# Fitting a nanobody to a MADS-box protein

How do you grip a surface where greasy and charged side chains sit side by side? Our site, on a flowering-plant MADS-box protein, mixes both along a helix, next to a strand and loops. A binder has to cover the nonpolar parts without stranding polar groups away from water.

The target sequence is: MGRGKVELKRIENKINRQVTFAKRRNGLLKKAYELSVLCDAEVALIIFSNRGKLYEFCSGPSMAKTLERYHRCSYGALELHHQPEIETQRRYQEYLKLKSKVEALQQTQRNLLGEELEHLDVKELEQLERQLDSSLKQIRSNKTQQMLDQLSDLHRKRCCWKLTVS

Our starting nanobody is: QVQLQESGGGLVQPGGSLRLSCAASGTIFDDNILGWYRQAPGKERELVASILDSSLIKYAESVEGRFTISRDNVKNTLYLQMNSLKPEDTAMYYCRDFMESSWGQGTQVTVSS

Modelled complex:
């Protein structure tokens, strides 16, 4: 068996590997399907090609439900609480993040209303004061603009009325 | 490139019937595993029926006895005969070729109560 034979097998194996992958994948899928139908088995098949393409089959209603069932079973006695606890812990961490955000916003709102200020230092009070001043300036600007718009409308009506009388 | 085209959907009264068709191009239905899925608004896509040949057919419990899947390899077409339709059958129905991992565009079935 010379090195030339090894290289020829490698080249043929690459070409045969692609053809064999498709043929073997389809054969495996047929066996999984037959198992699911003939034996009433719940089967999931997940294949990534060497280039990362996903091929999947699930005999059940959805892959997600079959994977959830797999995770529950794979936890065994040692891992019995870990699978639901991992998902529960992830959701709990998300809850904690959202709860913290809500509490921070509520504290900011109380401070803007002049409540619970005794917990703020001088720098925090100065920042709050600047924020309130900025908001007040925006309110005043909008009020002034609305008054100017009303004056413009009245001036326009006066001009229109003069043209009609003339 | 495999292309699947569903047809035959529509609006029907409860107890009515519809026949869905799925035509393929870019492949020949031979010994492929084929199936029908459906997706109701706000729900996940679910398997309705699948077929390899006349002896290897599977139905979802919710449609067994009412729906019949079949294939015609001469016409390169998959069918779903839907009888005794219920409002719960309202969904977008999709054709799938499991060997090519391909989906159709879908056909809407609406069963008004």
């Amino acid at each position: 068996m010379g090195r030339g034979k090894v290289e020829l097998k490698r080249i043929e194996n690459k070409i045969n590997r692609q053809v064999t992958f498709a043929k073997r994948r389809n054969g495996l899928l047929k066996k999984a399907y037959e198992l699911s139908v003939l034996c009433d088995a719940e089967v999931a098949l997940i294949i990534f090609s060497n280039r990362g393409k996903l091929y999947e089959f699930c005999s059940g209603p959805s892959m997600a439900k079959t994977l959830e069932r797999y995770h529950r079973c794979s936890y065994g006695a040692l891992e019995l609480h870990h699978q639901p606890e991992i998902e529960t812990q992830r959701r709990y961490q998300e809850y904690l993040k959202l709860k913290s955000k809500v509490e921070a916003l509520q504290q900011t709102q109380r401070n803007l209303l002049g409540e619970e200020l005794e917990h703020l230092d001088v720098k925090e009070l100065e920042q709050l004061e600047r924020q309130l001043d900025s908001s007040l300036k925006q309110i005043r600007s909008n009020k002034t603009q609305q008054m100017l718009d009303q004056l413009s409308d009245l001036h326009r009506k006066r001009c229109c009325w003069k043209l009609t009388v003339s | 490139q495999v292309q699947l085209q569903e047809s035959g959907g529509g609006l029907v009264q409860p107890g009515g019937s519809l026949r869905l068709s799925c035509a393929a191009s870019g492949t020949i239905f031979d010994d492929n595993i084929l199936g029908w899925y459906r997706q109701a608004p706000g729900k996940e896509r679910e398997l309705v029926a699948s077929i390899l040949d006349s002896s290897l057919i599977k139905y979802a419990e919710s449609v067994e006895g009412r729906f019949t899947i079949s294939r015609d390899n001469v016409k390169n077409t998959l069918y779903l005969q839907m009888n005794s339709l219920k409002p719960e059958d309202t969904a977008m129905y999709y054709c799938r070729d499991f060997m090519e991992s391909s989906w159709g565009q879908g056909t809407q079935v609406t069963v008004s109560s």

All structures and binding effects here are model predictions, and experiments might show otherwise. Numbering runs sequentially along each chain, without an antibody scheme.

At the outset, the binder's CDR1 and CDR2 loops lie against the target helix around Y33, while CDR3 spans that helix and the strand around F57. Each trial makes one or more swaps in the current lead, the best design so far.

## Trial 1: L52P/L56V

This pair of CDR2 swaps is predicted to weaken binding sharply. Beforehand, binder L52 rests on target Y33, while binder L56 covers V37 and L38 and makes a backbone hydrogen bond to Y33. Afterward, the nanobody cannot be placed reliably. Proline may distort the loop, but we cannot separate its effect from valine's.

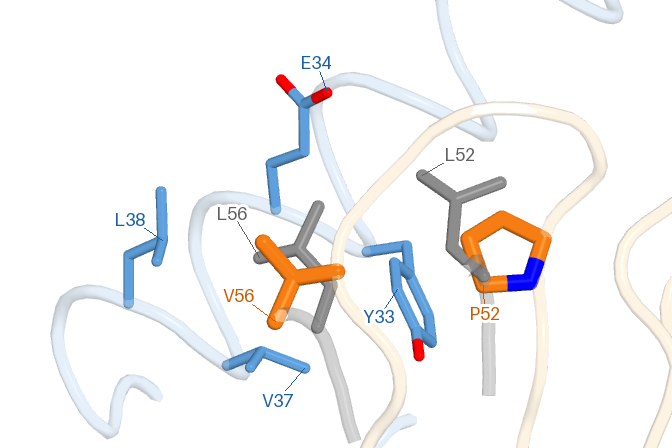
L52P/L56V, with old side chains gray, new ones orange, and target Y33, E34, V37 and L38 blue. Throughout, dashed lines are the polar contacts of just the one model drawn; the description keeps to bonds found in a majority of the models.

## Trial 2: F98L

F98L, in CDR3, gives a poorer predicted binder. Both side chains pack against target F57, so the contact survives. Presumably a broad aromatic ring suits that neighbor better than a smaller, branched leucine.

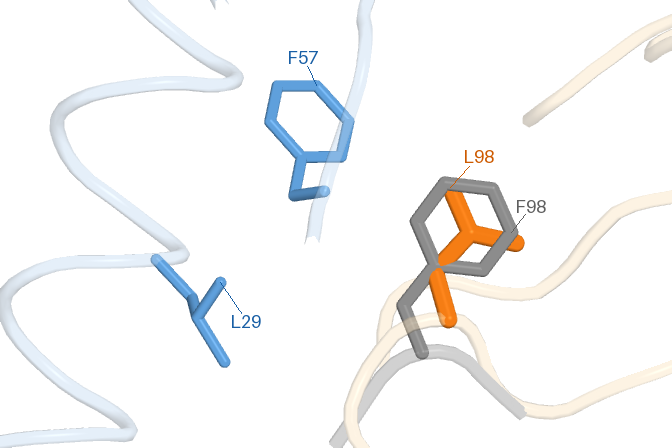
F98L beside target L29 and F57.

## Trial 3: S101Q

Further along CDR3, S101Q is predicted to strengthen binding. Serine has no steady partner here. Glutamine lies against target Y55 and hydrogen-bonds to the backbone of L54 and E56, suggesting that its length brings an amide within reach of the strand. This becomes the current lead.

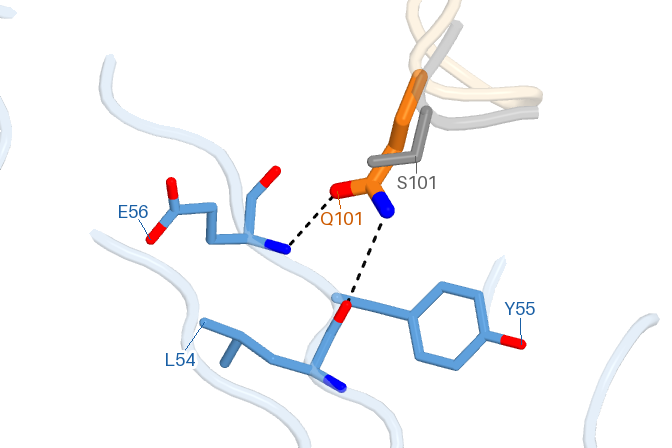
S101Q alongside target L54, Y55 and E56.

## Trial 4: L52I/F98A

With L52I/F98A, we get a poorer predicted binder. Isoleucine keeps target Y33 and adds K30, but alanine gives up F57 and only grazes L29. Elsewhere, binder E44 gains a hydrogen bond to target S62, and binder M99 loses target K30. Given F98L, the missing ring is a plausible cause.

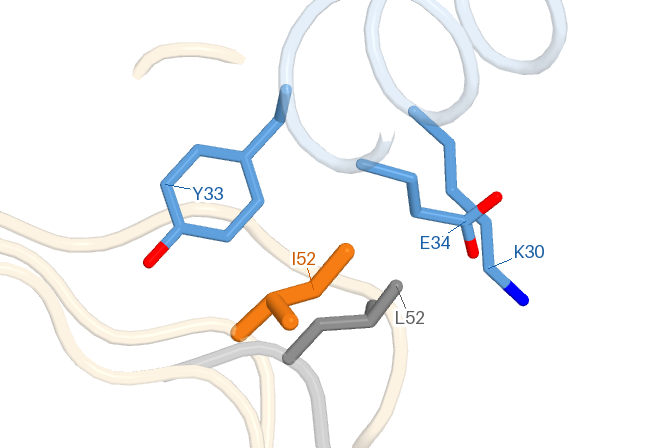
The L52I swap near target K30, Y33 and E34.

## Trial 5: L52G/L56M

Back in CDR2, L52G/L56M makes a better predicted binder. Glycine hardly touches target Y33, while methionine keeps leucine's contacts and adds target E34.

The effects spread. Binder framework residue L47 now packs against target P61, and their backbones hydrogen-bond. Less favorably, binder K58 loses its bond to target S59, and binder D53 approaches the like-charged target E34. Perhaps removing bulk lets the nanobody settle differently. We carry both swaps forward, crediting them jointly.

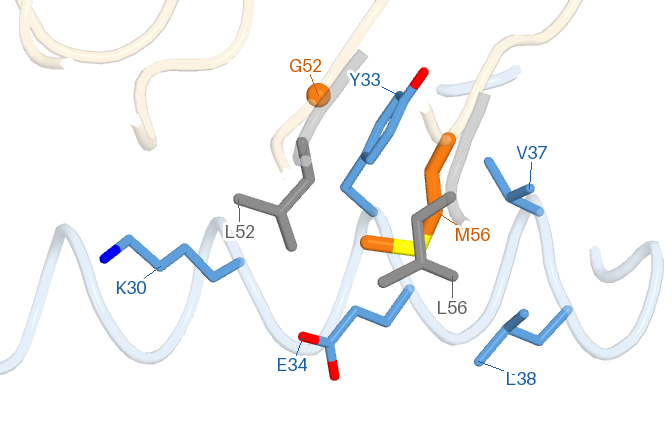
L52G/L56M with target K30, Y33, E34, V37 and L38.

## Trial 6: Q101N

Shortening the CDR3 amide with Q101N is predicted to weaken binding. In the current lead, glutamine rests on target Y55 and bonds to the E56 backbone. Asparagine bonds to the target's L54 backbone instead and loses the packing. Reach seems to matter, even though binder R96 and M99 gain hydrogen bonds.

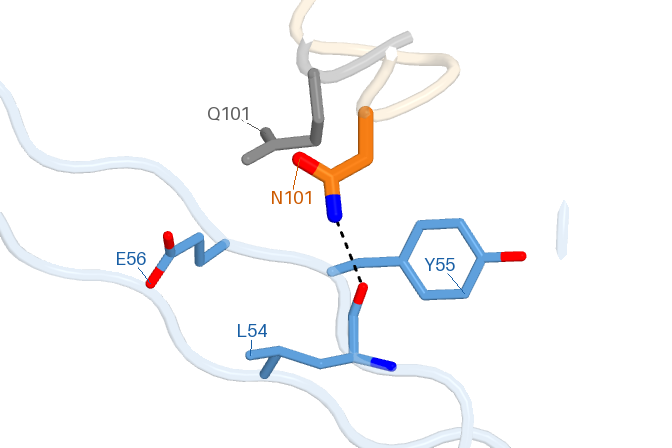
Q101N beside target L54, Y55 and E56.

## Trial 7: K58N

K58N, in CDR2, leaves predicted binding about the same. Lysine by now forms a salt bridge with target D40, whereas asparagine merely brushes Y33, V37 and S59. The bridge may be worth little, as often happens when water competes for the charges. We keep lysine.

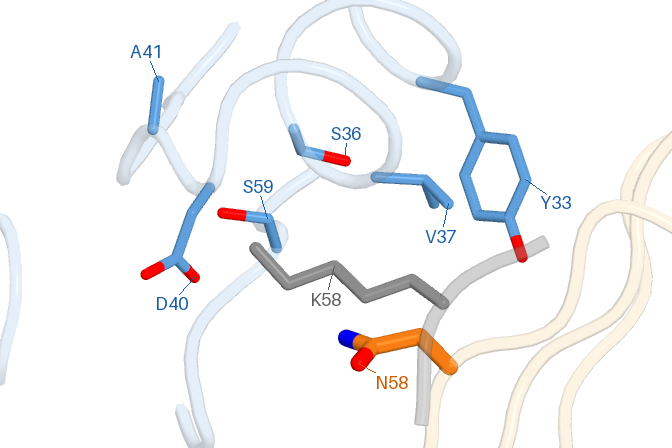
K58N among target Y33, V37, D40 and S59.

## Trial 8: G52A

Add one methyl group to CDR2 with G52A, and we have a poorer predicted binder. Alanine packs against target Y33, which glycine only skims, and the close approach of binder D53 to target E34 disappears. Yet binder L47 loses its packing on target P61. A local gain may cost a better fit elsewhere.

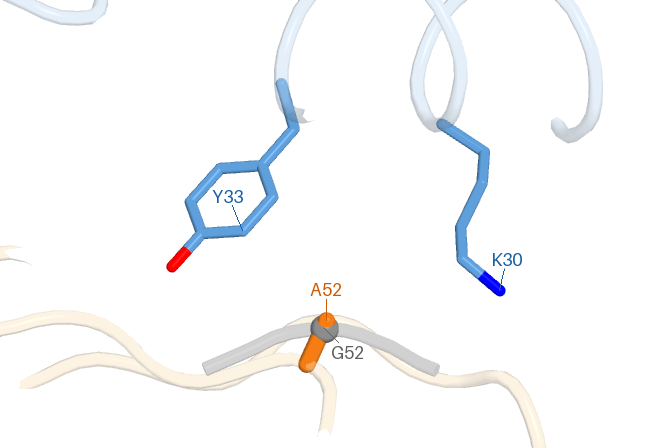
G52A near target K30 and Y33.

## Trial 9: I33Y

In CDR1, I33Y produces a far poorer predicted binder. Isoleucine sits against target L29, K30 and Y33. The new tyrosine hydrogen-bonds to target E34 but leaves L29. Binder G52 gains a backbone bond to target Y33, while binder L47 stops packing on P61. The ring is probably too bulky for the added bonds to compensate.

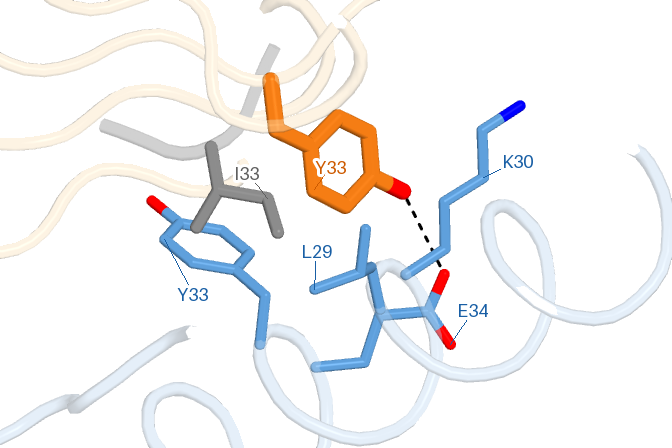
Binder swap I33Y facing target L29, K30, Y33 and E34.

## Trial 10: I33L

Predicted binding is essentially unchanged by I33L. Leucine keeps target Y33 and trades L29 and K30 for F57, while binder I51 loses its backbone bond to Y33. An aliphatic side chain of equal size apparently finds a comparable fit. Isoleucine stays.

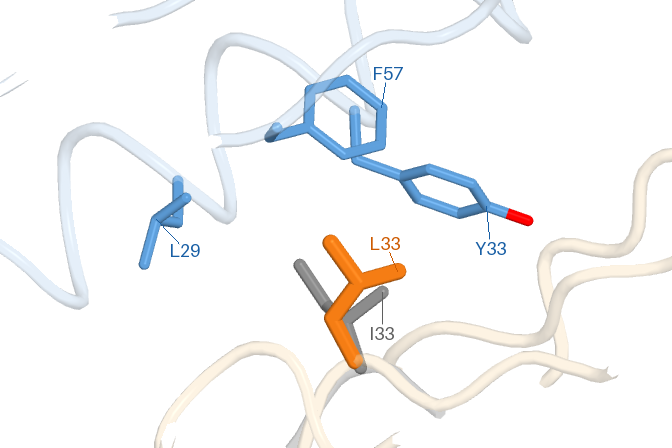
I33L, with the old binder laid onto the new pose, near target L29, Y33 and F57.

## Trial 11: G52S

G52S is predicted to weaken binding. Serine presses on target Y33 more than glycine does, and binder D53 gains a salt bridge to target K30. However, binder I33 loses target L29 and K30, and binder L47 loses its P61 packing. As with alanine, even a small side chain seems to shift the wider interface.

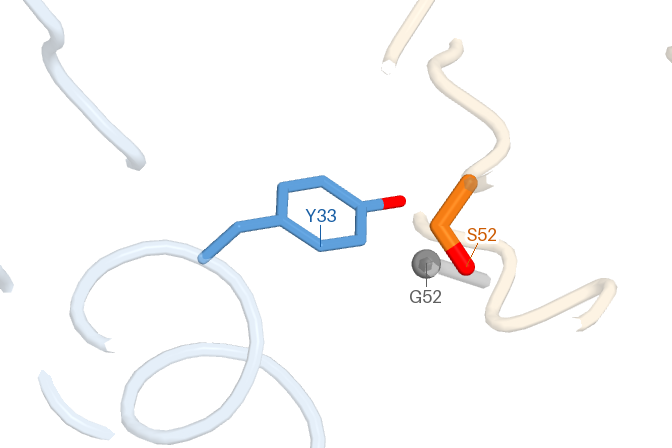
G52S next to target Y33.

## Trial 12: M56L/Q101S

Restoring two starting residues with M56L/Q101S yields a poorer predicted binder. Leucine retains methionine's contacts and adds packing on target Y33. Serine touches target Y55 but bonds to the backbone of L54 rather than E56. These contacts explain little, though the result agrees with the earlier preference for glutamine.

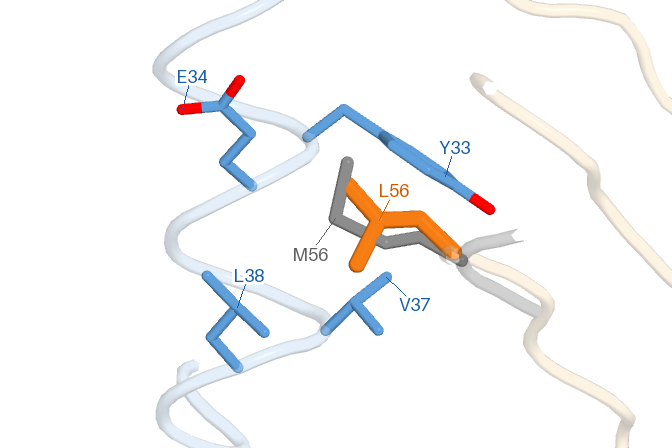
The M56L swap with target Y33, E34, V37 and L38.

## Trial 13: S50A

Removing a CDR2 hydroxyl with S50A is predicted to weaken binding. Alanine preserves both the packing and the backbone bond to target Y33, but cannot make serine's side-chain hydrogen bond to it. That bond is the likely difference, despite new packing between binder K58 and target S59.

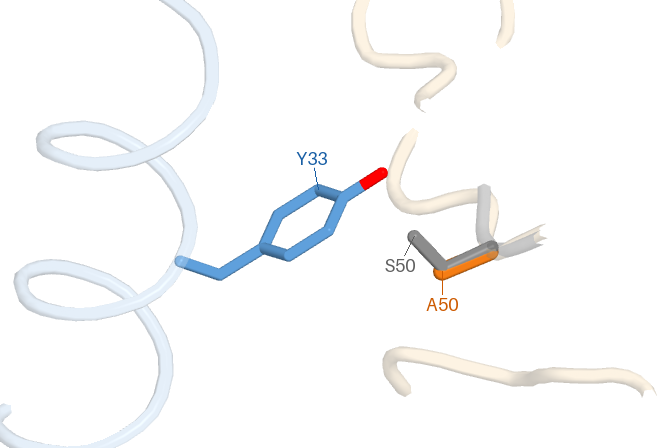
S50A beside target Y33.

## Trial 14: G52R/Q101E

Introducing two charges through G52R/Q101E gives a poorer predicted binder. Arginine lies on target Y33 and forms a salt bridge with E34. Glutamate keeps target Y55 but loses the E56 backbone bond, perhaps because it lacks glutamine's hydrogen-bond donor. Binder R96 and F98 gain contacts, and either swap could account for the decline.

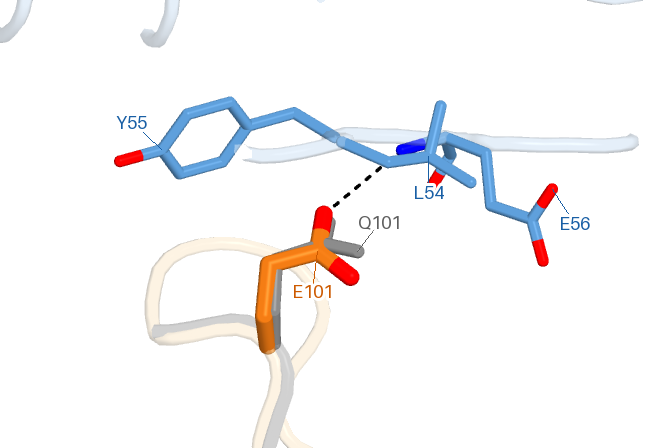
The Q101E swap alongside target L54, Y55 and E56.

## Trial 15: M99N

M99N, in CDR3, is predicted to strengthen binding. Asparagine keeps methionine's contacts with target N26 and L29 but releases K30. Binder I33 also leaves K30, while binder F98 gains packing on target L29. The shorter, polar residue may let that ring settle against the helix. This is now the current lead.

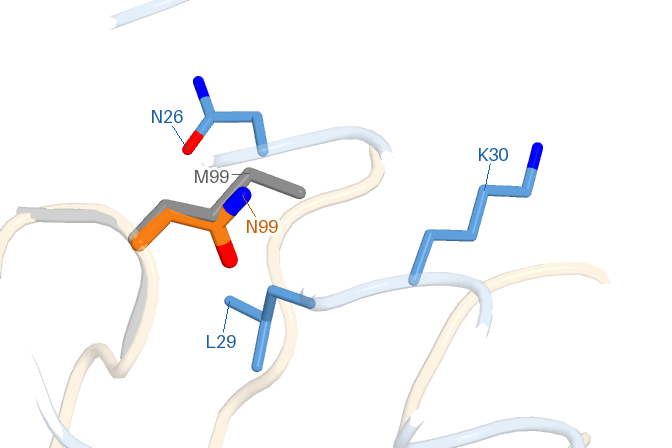
M99N near target N26, L29 and K30.

## Trial 16: I33M/K58Y

Together, I33M/K58Y make a much poorer predicted binder. Methionine adds target K30 to isoleucine's contacts, and binder G52 gains a backbone bond to target Y33. Tyrosine gives up lysine's bridge to target D40 for glancing contacts. Since K58N loses that bridge without evident cost, the contacts do not explain so large a drop.

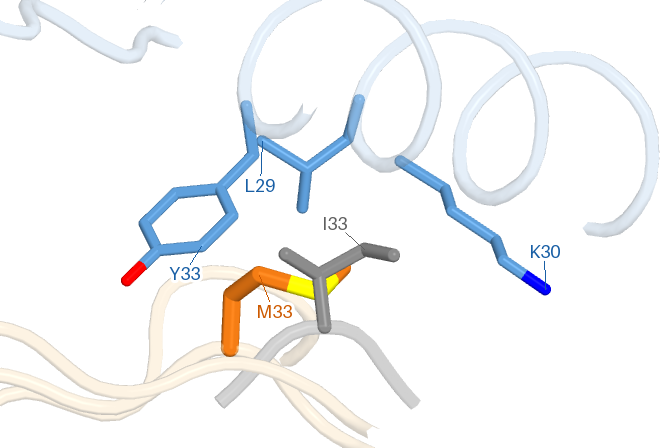
The I33M swap facing target L29, K30 and Y33.

## Trial 17: I51M

I51M, in CDR2, makes no appreciable difference to predicted binding. Both residues bond to target Y33 through their backbone, which probably makes the side chain less important. The current lead stands.

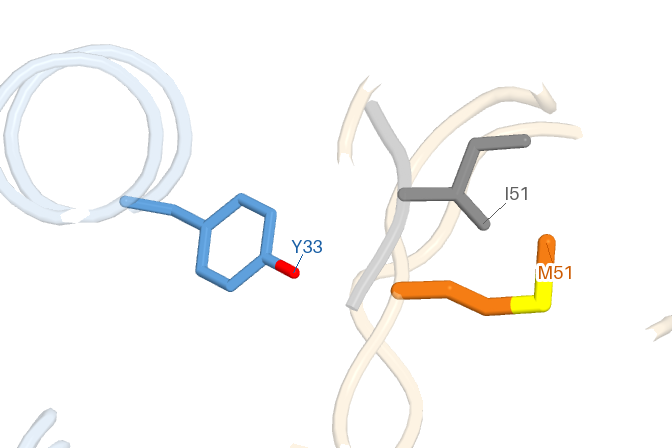
I51M near target Y33.

## L52G/L56M/M99N/S101Q: what this target wants

The best design carries these four swaps and is a far better predicted binder than the start, with a confidently modelled interface.

Its sequence is: QVQLQESGGGLVQPGGSLRLSCAASGTIFDDNILGWYRQAPGKERELVASIGDSSMIKYAESVEGRFTISRDNVKNTLYLQMNSLKPEDTAMYYCRDFNEQSWGQGTQVTVSS

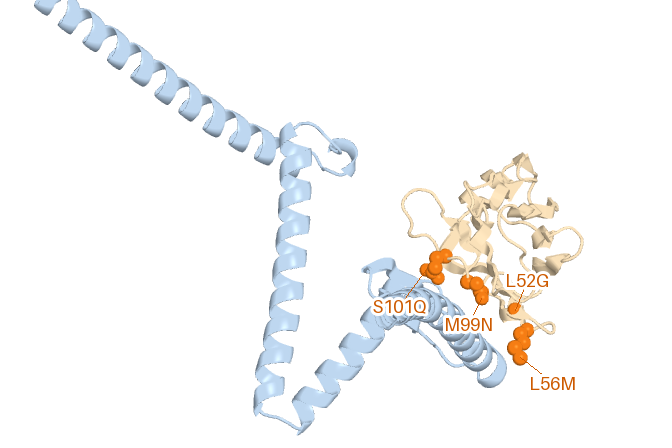
The whole final complex, with the target pale blue, the binder pale orange, and side chains that differ from the start as orange spheres.

So what do the predictions favor? Along the helix, they favor surrounding target Y33 with a hydroxyl at binder position 50, CDR2 backbone hydrogen bonds, and isoleucine or leucine at binder position 33. Glycine is preferred at binder position 52, apparently helping framework L47 rest on target P61. Methionine at binder position 56 covers the helix, though its separate benefit is untested.

In the binder's CDR3, they favor an aromatic ring at 98 against target L29 and F57, asparagine over methionine at 99, and a long, neutral amide at 101 to reach the strand backbone.

They argue against adding a side chain at binder position 52, placing tyrosine at 33, or trimming 50, 98 or 101. And they give little reason to chase a salt bridge or an extra hydrogen bond at the expense of the surrounding packing.